The target was a type II toxin-antitoxin system RelE/ParE family toxin from Sessilibacter corallicola: MDSSPAYILTSTAERDFRNAKRWSNKRWGKEQTRFYFKELDKAANYIAENHESIARKDYLTGSTGLGVYPAKEHYIIYISVDRKTIIIVALIRQSCDVPAILEANNFRISREIAEIRTLLRSEDTTDVM

The starting binder was a 120-residue nanobody: DVQLVESGGGLVQPGGSLRLSCAASGDLGIIYSMGWYRQAPGKQRELVATISRIDVENYADSVKGRFTISRDNAKNTVYLQMNSLRPEDTAVYYCNARLPGRYSPSIDYWGQGTLVTVSS

Co-folded model of the target and the binder:
Amino acid sequence: MDSSPAYILTSTAERDFRNAKRWSNKRWGKEQTRFYFKELDKAANYIAENHESIARKDYLTGSTGLGVYPAKEHYIIYISVDRKTIIIVALIRQSCDVPAILEANNFRISREIAEIRTLLRSEDTTDVM
Amino acid sequence: DVQLVESGGGLVQPGGSLRLSCAASGDLGIIYSMGWYRQAPGKQRELVATISRIDVENYADSVKGRFTISRDNAKNTVYLQMNSLRPEDTAVYYCNARLPGRYSPSIDYWGQGTLVTVSS
């Protein structure tokens, strides 16, 4: 067994998951929400494991370079770090206008990705020294 | 350098409850996941519970329904609530955190362990 897949959440993605969980708890209750979130976690790990072979959906993300993966009633929006690691930048309901949301938040998404990449480089430097 | 400190272990009678805590500190940066493992005398370390970044819980079959893992994001702390304890739960319980590694995709950090003894 080699390395496990991993995913990292931006601050925006963390908020999206919290909001989705809160909404689902209120709408469907805790049991259904646990099941739903298990499926989201499986999807996130699947993307981390397989992102090199997942087709891009440019009509949803435009030229942002972001990946989009359907998971239950949501899209997981992501970008690759390495073969087994992704950054999840947003969780967006499939009923939403994904291109419009990504365009409106482009600057924040880019900044948050850069922050995570800086943290990953910092850990490399710290480990060496 | 990452440190994990467990607390909450002790001696308890069968049917009793304990709550373990694990506080993470140091150069934490990004944490992929946290969890609890245990090792009984003469046995290999085994998974007890994990919690993902989106708070998805996973449990070993032997503890489902009796143990609950939870996380406090603000404090980088995970908890293990252990109810209906049985003698076979006797073990040293170790906190685990998985982070990015320098020469590998990930590296595991472990706490020192906290002893849980379930005996009459």

Numbering runs sequentially along each chain rather than by antibody convention. All complexes were modeled, so structures and binding outcomes alike are predictions, not measurements.

At the starting site, the binder's CDR2 loop lay against a hydrophobic patch formed by target Phe17, Phe37 and Leu40, bordered by charged Glu14, Lys21, Arg34 and Asp41. CDR1 and CDR3 met the target's N-terminal region, including strand residues Ala6 and Ile8, and the helix bearing Leu119 and Leu120.

Step 1 put aspartate in place of Tyr32, which rested on target Ala6 and Ile8, and leucine in place of Ile54, which contacted target Phe17, Phe37, Leu40 and Asp41. With both introduced, the predicted verdict was severely impaired binding. No reliable pose emerged. A charge beside nonpolar residues or altered branching in the hydrophobic patch could have been responsible.

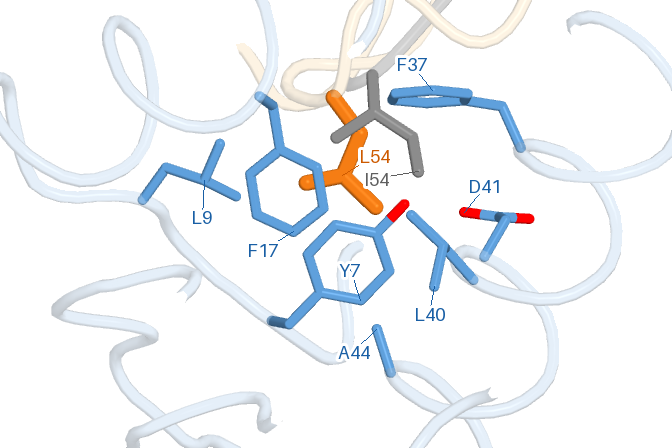
Leucine in place of Ile54 near target Phe17, Phe37 and Leu40, with the old side chain gray, the new one orange and target residues blue. Dashes in these pictures mark polar contacts in a single prediction; only those that persist from model to model count as bonds in the text.

Step 2 tried tyrosine in place of Glu57, which formed a salt bridge with target Arg34, and histidine in place of Gly101, which grazed target Asp124. The pair was a large predicted loss for binding. The binder could not be placed with confidence. Removing the salt bridge was a plausible cause, although neither substitution was tested alone.

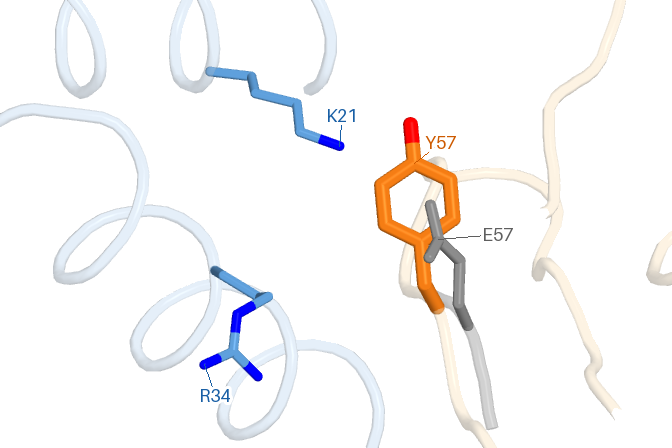
Tyrosine in place of Glu57, with target Lys21 and Arg34.

Step 3 introduced lysine in place of Val56, which lay against target Phe37, Lys38 and Asp41, and leucine in place of Glu57, the partner of target Arg34. The variant was modeled as binding far more loosely than the running best, still the starting design. Its orientation was unresolved. Adding a positive charge and removing a negative one probably suited the target's Arg34 and Lys38 poorly.

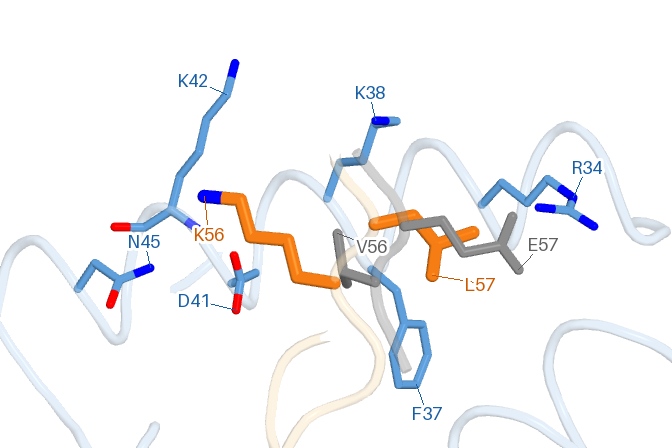
Lysine in place of Val56 and leucine in place of Glu57, laid onto the earlier pose beside target Arg34, Phe37 and Lys38.

Step 4 put asparagine in place of Leu28, which brushed target Glu123, and leucine in place of Tyr32, over target Ala6 and Ile8. Given these substitutions, expected binding was essentially unaltered, and neither was kept. Asn28 made no lasting contact, while Leu32 preserved the tyrosine's packing, suggesting that an aromatic ring was dispensable there.

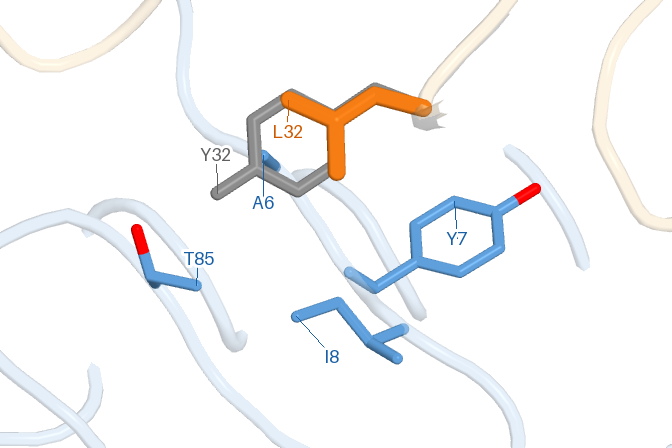
Leucine in place of Tyr32, with target Ala6, Tyr7 and Ile8.

Step 5 tried histidine in place of Tyr32, again over target Ala6 and Ile8, and leucine in place of Arg102, which touched target Asp127. The prediction was that the pair strengthened binding, and both entered the running best. In a shifted pose, His32 contacted target Ala6 and Tyr7 and hydrogen-bonded to the Tyr7 backbone. Leu102 lay against target Leu120, Arg121 and Asp124, bonding to Asp124 through its own backbone. Binder Asp1 and Ile30 also reached target Glu123, while Pro100 left target Leu120. A polar ring at the strand and a nonpolar side chain on the helix may both have helped, but their effects were not separated.

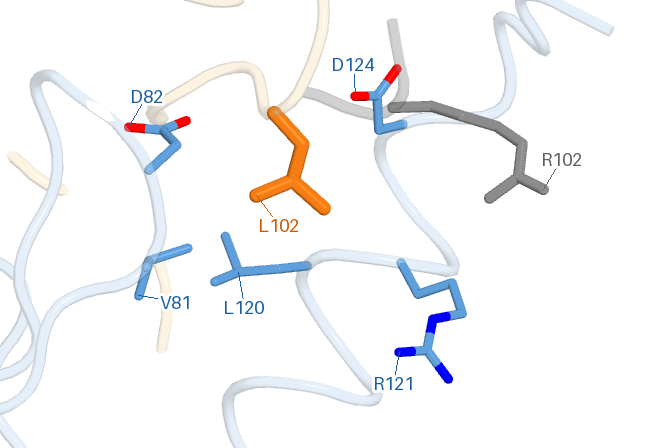
Leucine in place of Arg102 near target Leu120, Arg121 and Asp124, with the old binder laid onto the new pose.

Step 6 introduced glutamine in place of Asp55, which formed a salt bridge with target Lys21. With this change, the computed verdict was a large impairment of binding. Gln55 only skimmed the lysine, and binder Ile30 lost its contact with target Ile8. A neutral amide apparently could not replace the charge pairing.

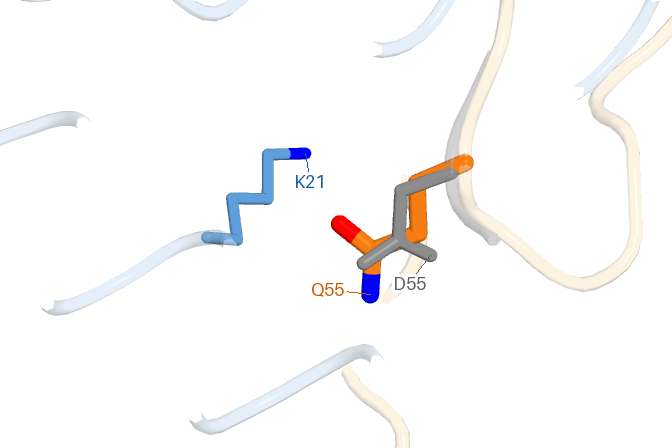
Glutamine in place of Asp55, with target Lys21.

Step 7 put proline in place of Gly29, which lightly touched target Ile8 and Leu9, and lysine in place of Pro100, then resting on target Ile8 and Thr85. The combination was predicted to be binding-neutral and was not retained. Pro29 reached target Leu119 and Lys100 lay on target Ala6 and Thr85, but binder His32 lost its hold on target Tyr7. Gains and losses may have canceled out.

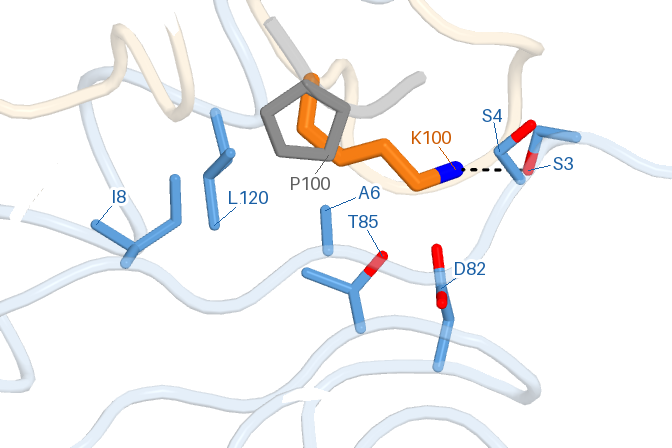
Lysine in place of Pro100, with target Ala6, Ile8 and Thr85.

Step 8 tried arginine in place of Gly101, which had marginal contact with target Asp82 and Asp124. The binder was modeled as tighter than the running best and replaced it. Backbone hydrogen bonds appeared from binder Arg101 and Ser104 to target Lys84, and from binder Tyr103 to target Asp82. The benefit may therefore have come from replacing a flexible glycine and settling the loop, more than from the added charge.

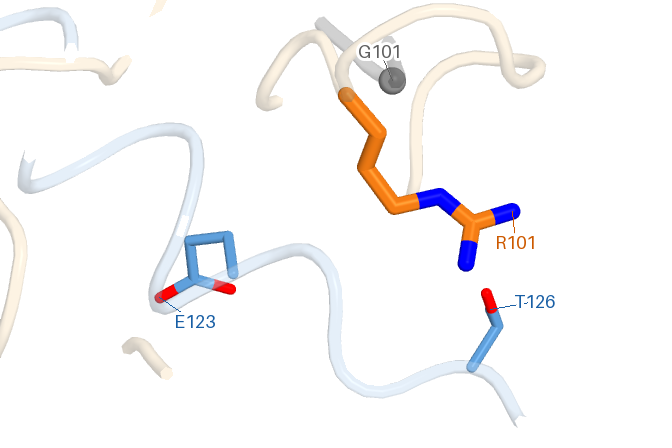
Arginine in place of Gly101, with target Glu123 and Thr126.

Step 9 introduced leucine in place of Ile30, nestled among target Ile8, Leu119, Leu120 and Glu123, and threonine in place of Ser106, which grazed target Ser4 and Lys84. Given this pair, the model expected diminished binding. Leu30 no longer reached Glu123, Thr106 stayed peripheral, and binder Arg101 lost its bond to target Lys84. Either substitution could have disturbed the fit.

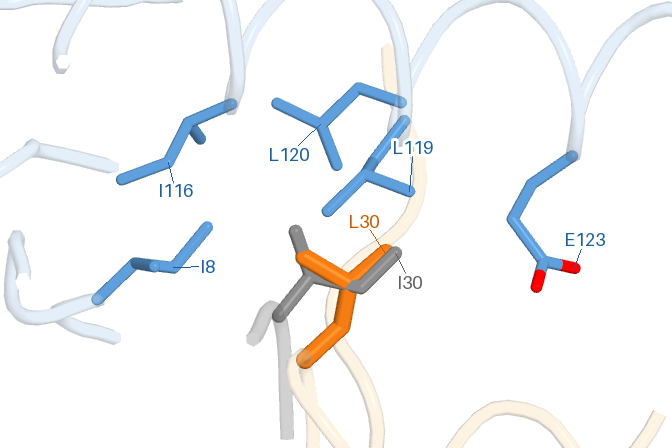
Leucine in place of Ile30, with target Ile8, Leu119, Leu120 and Glu123.

Step 10 put threonine in place of Met34, which had no persistent target contact, and glycine in place of Pro105, which brushed target Ser3 and Lys84. The computed estimate was that they weakened binding. Thr34 stayed clear of the target, and Gly105 skimmed its N-terminus. Binder Arg101 gained a salt bridge with target Asp124, but both backbone bonds to target Lys84 disappeared, possibly because the loop became more flexible.

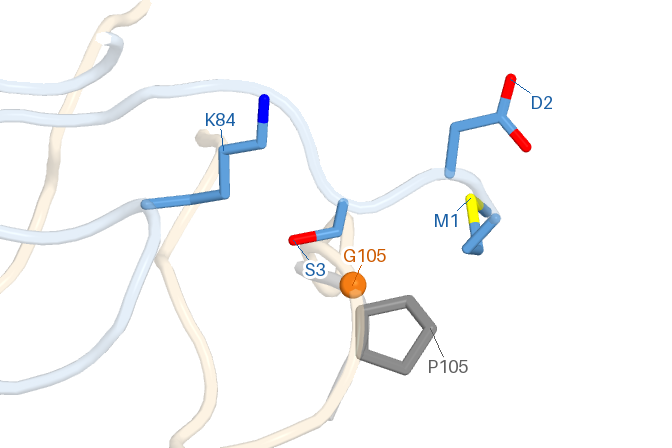
Glycine in place of Pro105, with target Met1, Asp2, Ser3 and Lys84.

Step 11 tried proline in place of Ser104, whose backbone bonded to target Lys84. With proline introduced, the predicted verdict was greatly impaired binding. Pro104 merely grazed target Ser3. Both bonds to Lys84 were lost, as was packing of binder Ile30 on target Ile8 and of binder Leu102 on target Leu120. Proline's constrained backbone probably reshaped the loop, and new contacts, including an Arg101 salt bridge to target Asp124, did not compensate.

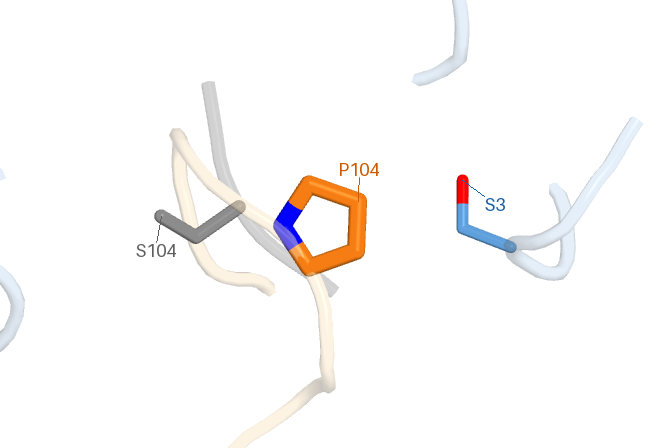
Proline in place of Ser104, with target Ser3.

Step 12 combined leucine in place of Ile30, between target Ile8 and the Leu119 helix, with alanine in place of Pro100, which covered target Ala6, Ile8 and Thr85. This was a large loss for modeled binding. Leu30 lost Ile8, Ala100 kept only Ile8, and the hydrogen bonds from binder His32 and Arg101 vanished. Reduced packing along the target strand was a likely cause.

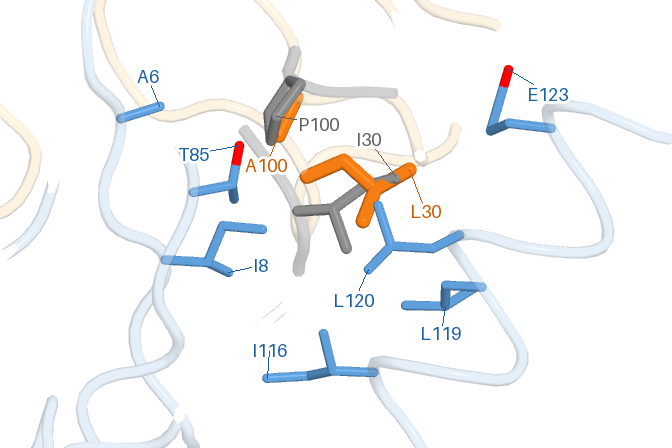
Leucine in place of Ile30 and alanine in place of Pro100, with target Ala6, Ile8, Thr85 and Leu120.

Step 13 tested glycine alone in place of Pro105, at the fringe of target Ser3 and Lys84. The binder was predicted to be looser than the running best. Gly105 made only glancing contacts, and both backbone bonds to Lys84 were again lost. This substitution was enough to account for step 10, and suggested that the proline braced its neighbors.

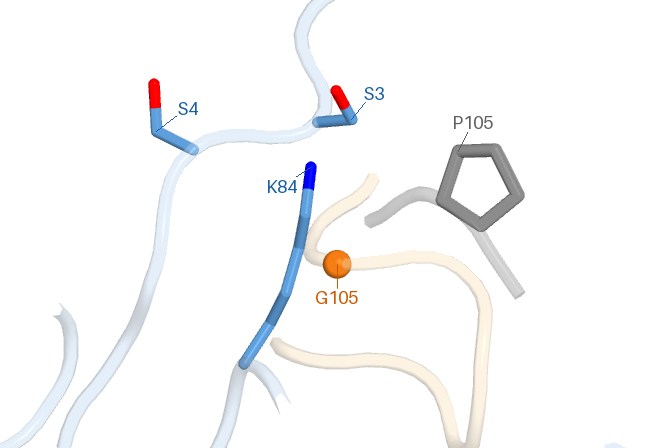
Glycine in place of Pro105, with target Ser3, Ser4 and Lys84.

Step 14 isolated leucine in place of Ile30, which touched target Ile8, Leu119, Leu120 and Glu123. Given this substitution, expected binding was diminished. Leu30 kept all the same partners, so the contacts did not explain the result.

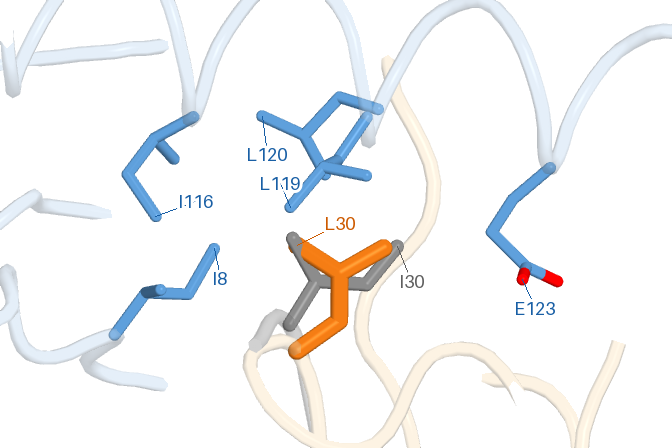
Leucine in place of Ile30, with target Ile8, Ile116, Leu119 and Leu120.

Step 15 isolated alanine in place of Pro100, over target Ala6, Ile8 and Thr85. The prediction was that it weakened binding greatly. Ala100 retained only Ile8, and binder Tyr109 lost a hydrogen bond to target Glu123. Since lysine had been tolerated here in step 7, albeit with another substitution and in an earlier design, alanine's small size may have mattered more than the loss of the ring.

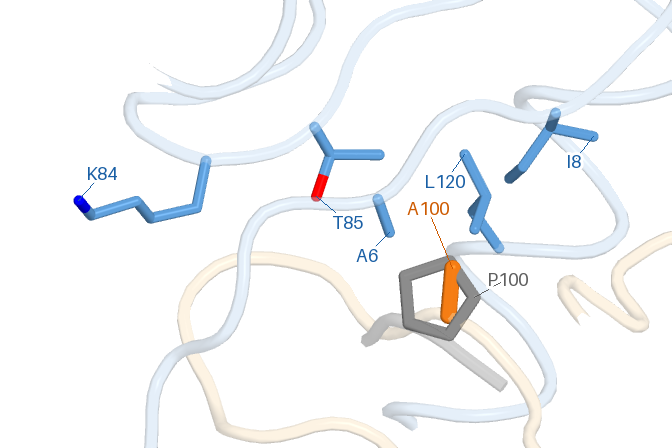
Alanine in place of Pro100, with target Ala6, Ile8 and Thr85.

Step 16 tested threonine alone in place of Met34, which did not engage the target. It was binding-neutral in the model and was not kept. Thr34 likewise made no stable contact, and binder Tyr103 lost its backbone bond to target Asp82 at no evident cost.

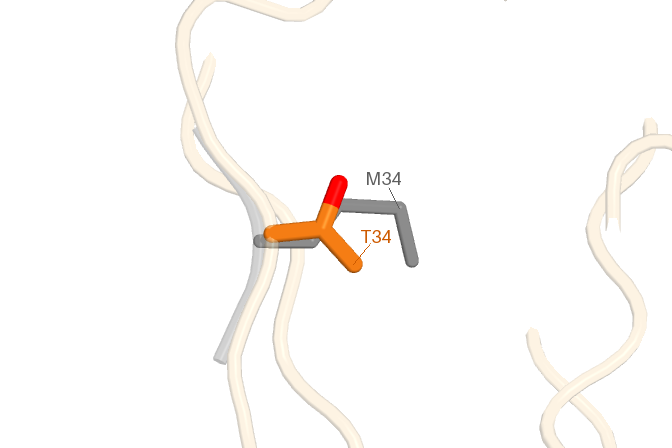
Threonine in place of Met34, with no target residue near enough to be drawn.

The overall best design carried histidine in place of Tyr32, arginine in place of Gly101 and leucine in place of Arg102. It had a confidently modeled interface and was predicted to bind far better than the start. Its sequence was: DVQLVESGGGLVQPGGSLRLSCAASGDLGIIHSMGWYRQAPGKQRELVATISRIDVENYADSVKGRFTISRDNAKNTVYLQMNSLRPEDTAVYYCNARLPRLYSPSIDYWGQGTLVTVSS

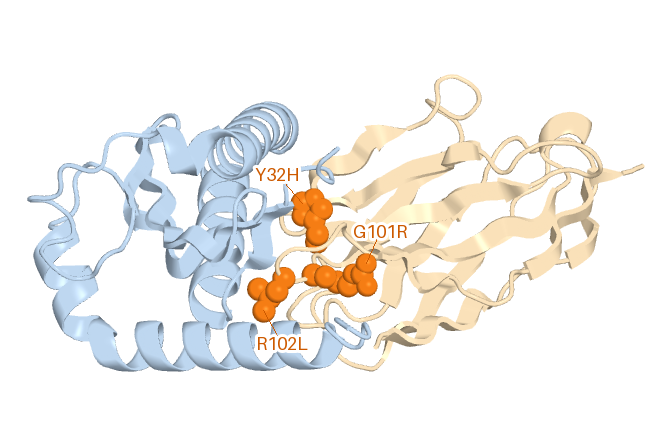
The whole final complex, with the target pale blue, the binder pale orange and the side chains that differ from the start as orange spheres.

Taken together, the predictions favored a CDR2 with hydrophobic Ile54 and Val56 on the patch around target Phe37 and complementary polar groups at its rim. There, binder Ser52, Arg53 and Asp55 paired with target Asp41, Glu14 and Lys21, respectively, although only Asp55 was tested individually. Across the target's strands and the Leu120 helix, they favored isoleucine at binder position 30, proline over alanine at 100, and histidine at 32 together with leucine at 102. They also favored a CDR3 with Arg101, Ser104 and Pro105, which appeared to present its backbone to target Lys84. The changes to avoid on this evidence were neutralizing Asp55, altering the branching of Ile30, shrinking Pro100, and placing proline at 104 or glycine at 105. Variants lacking Glu57, or combining Asp32 with Leu54, were also disfavored, though each carried two substitutions.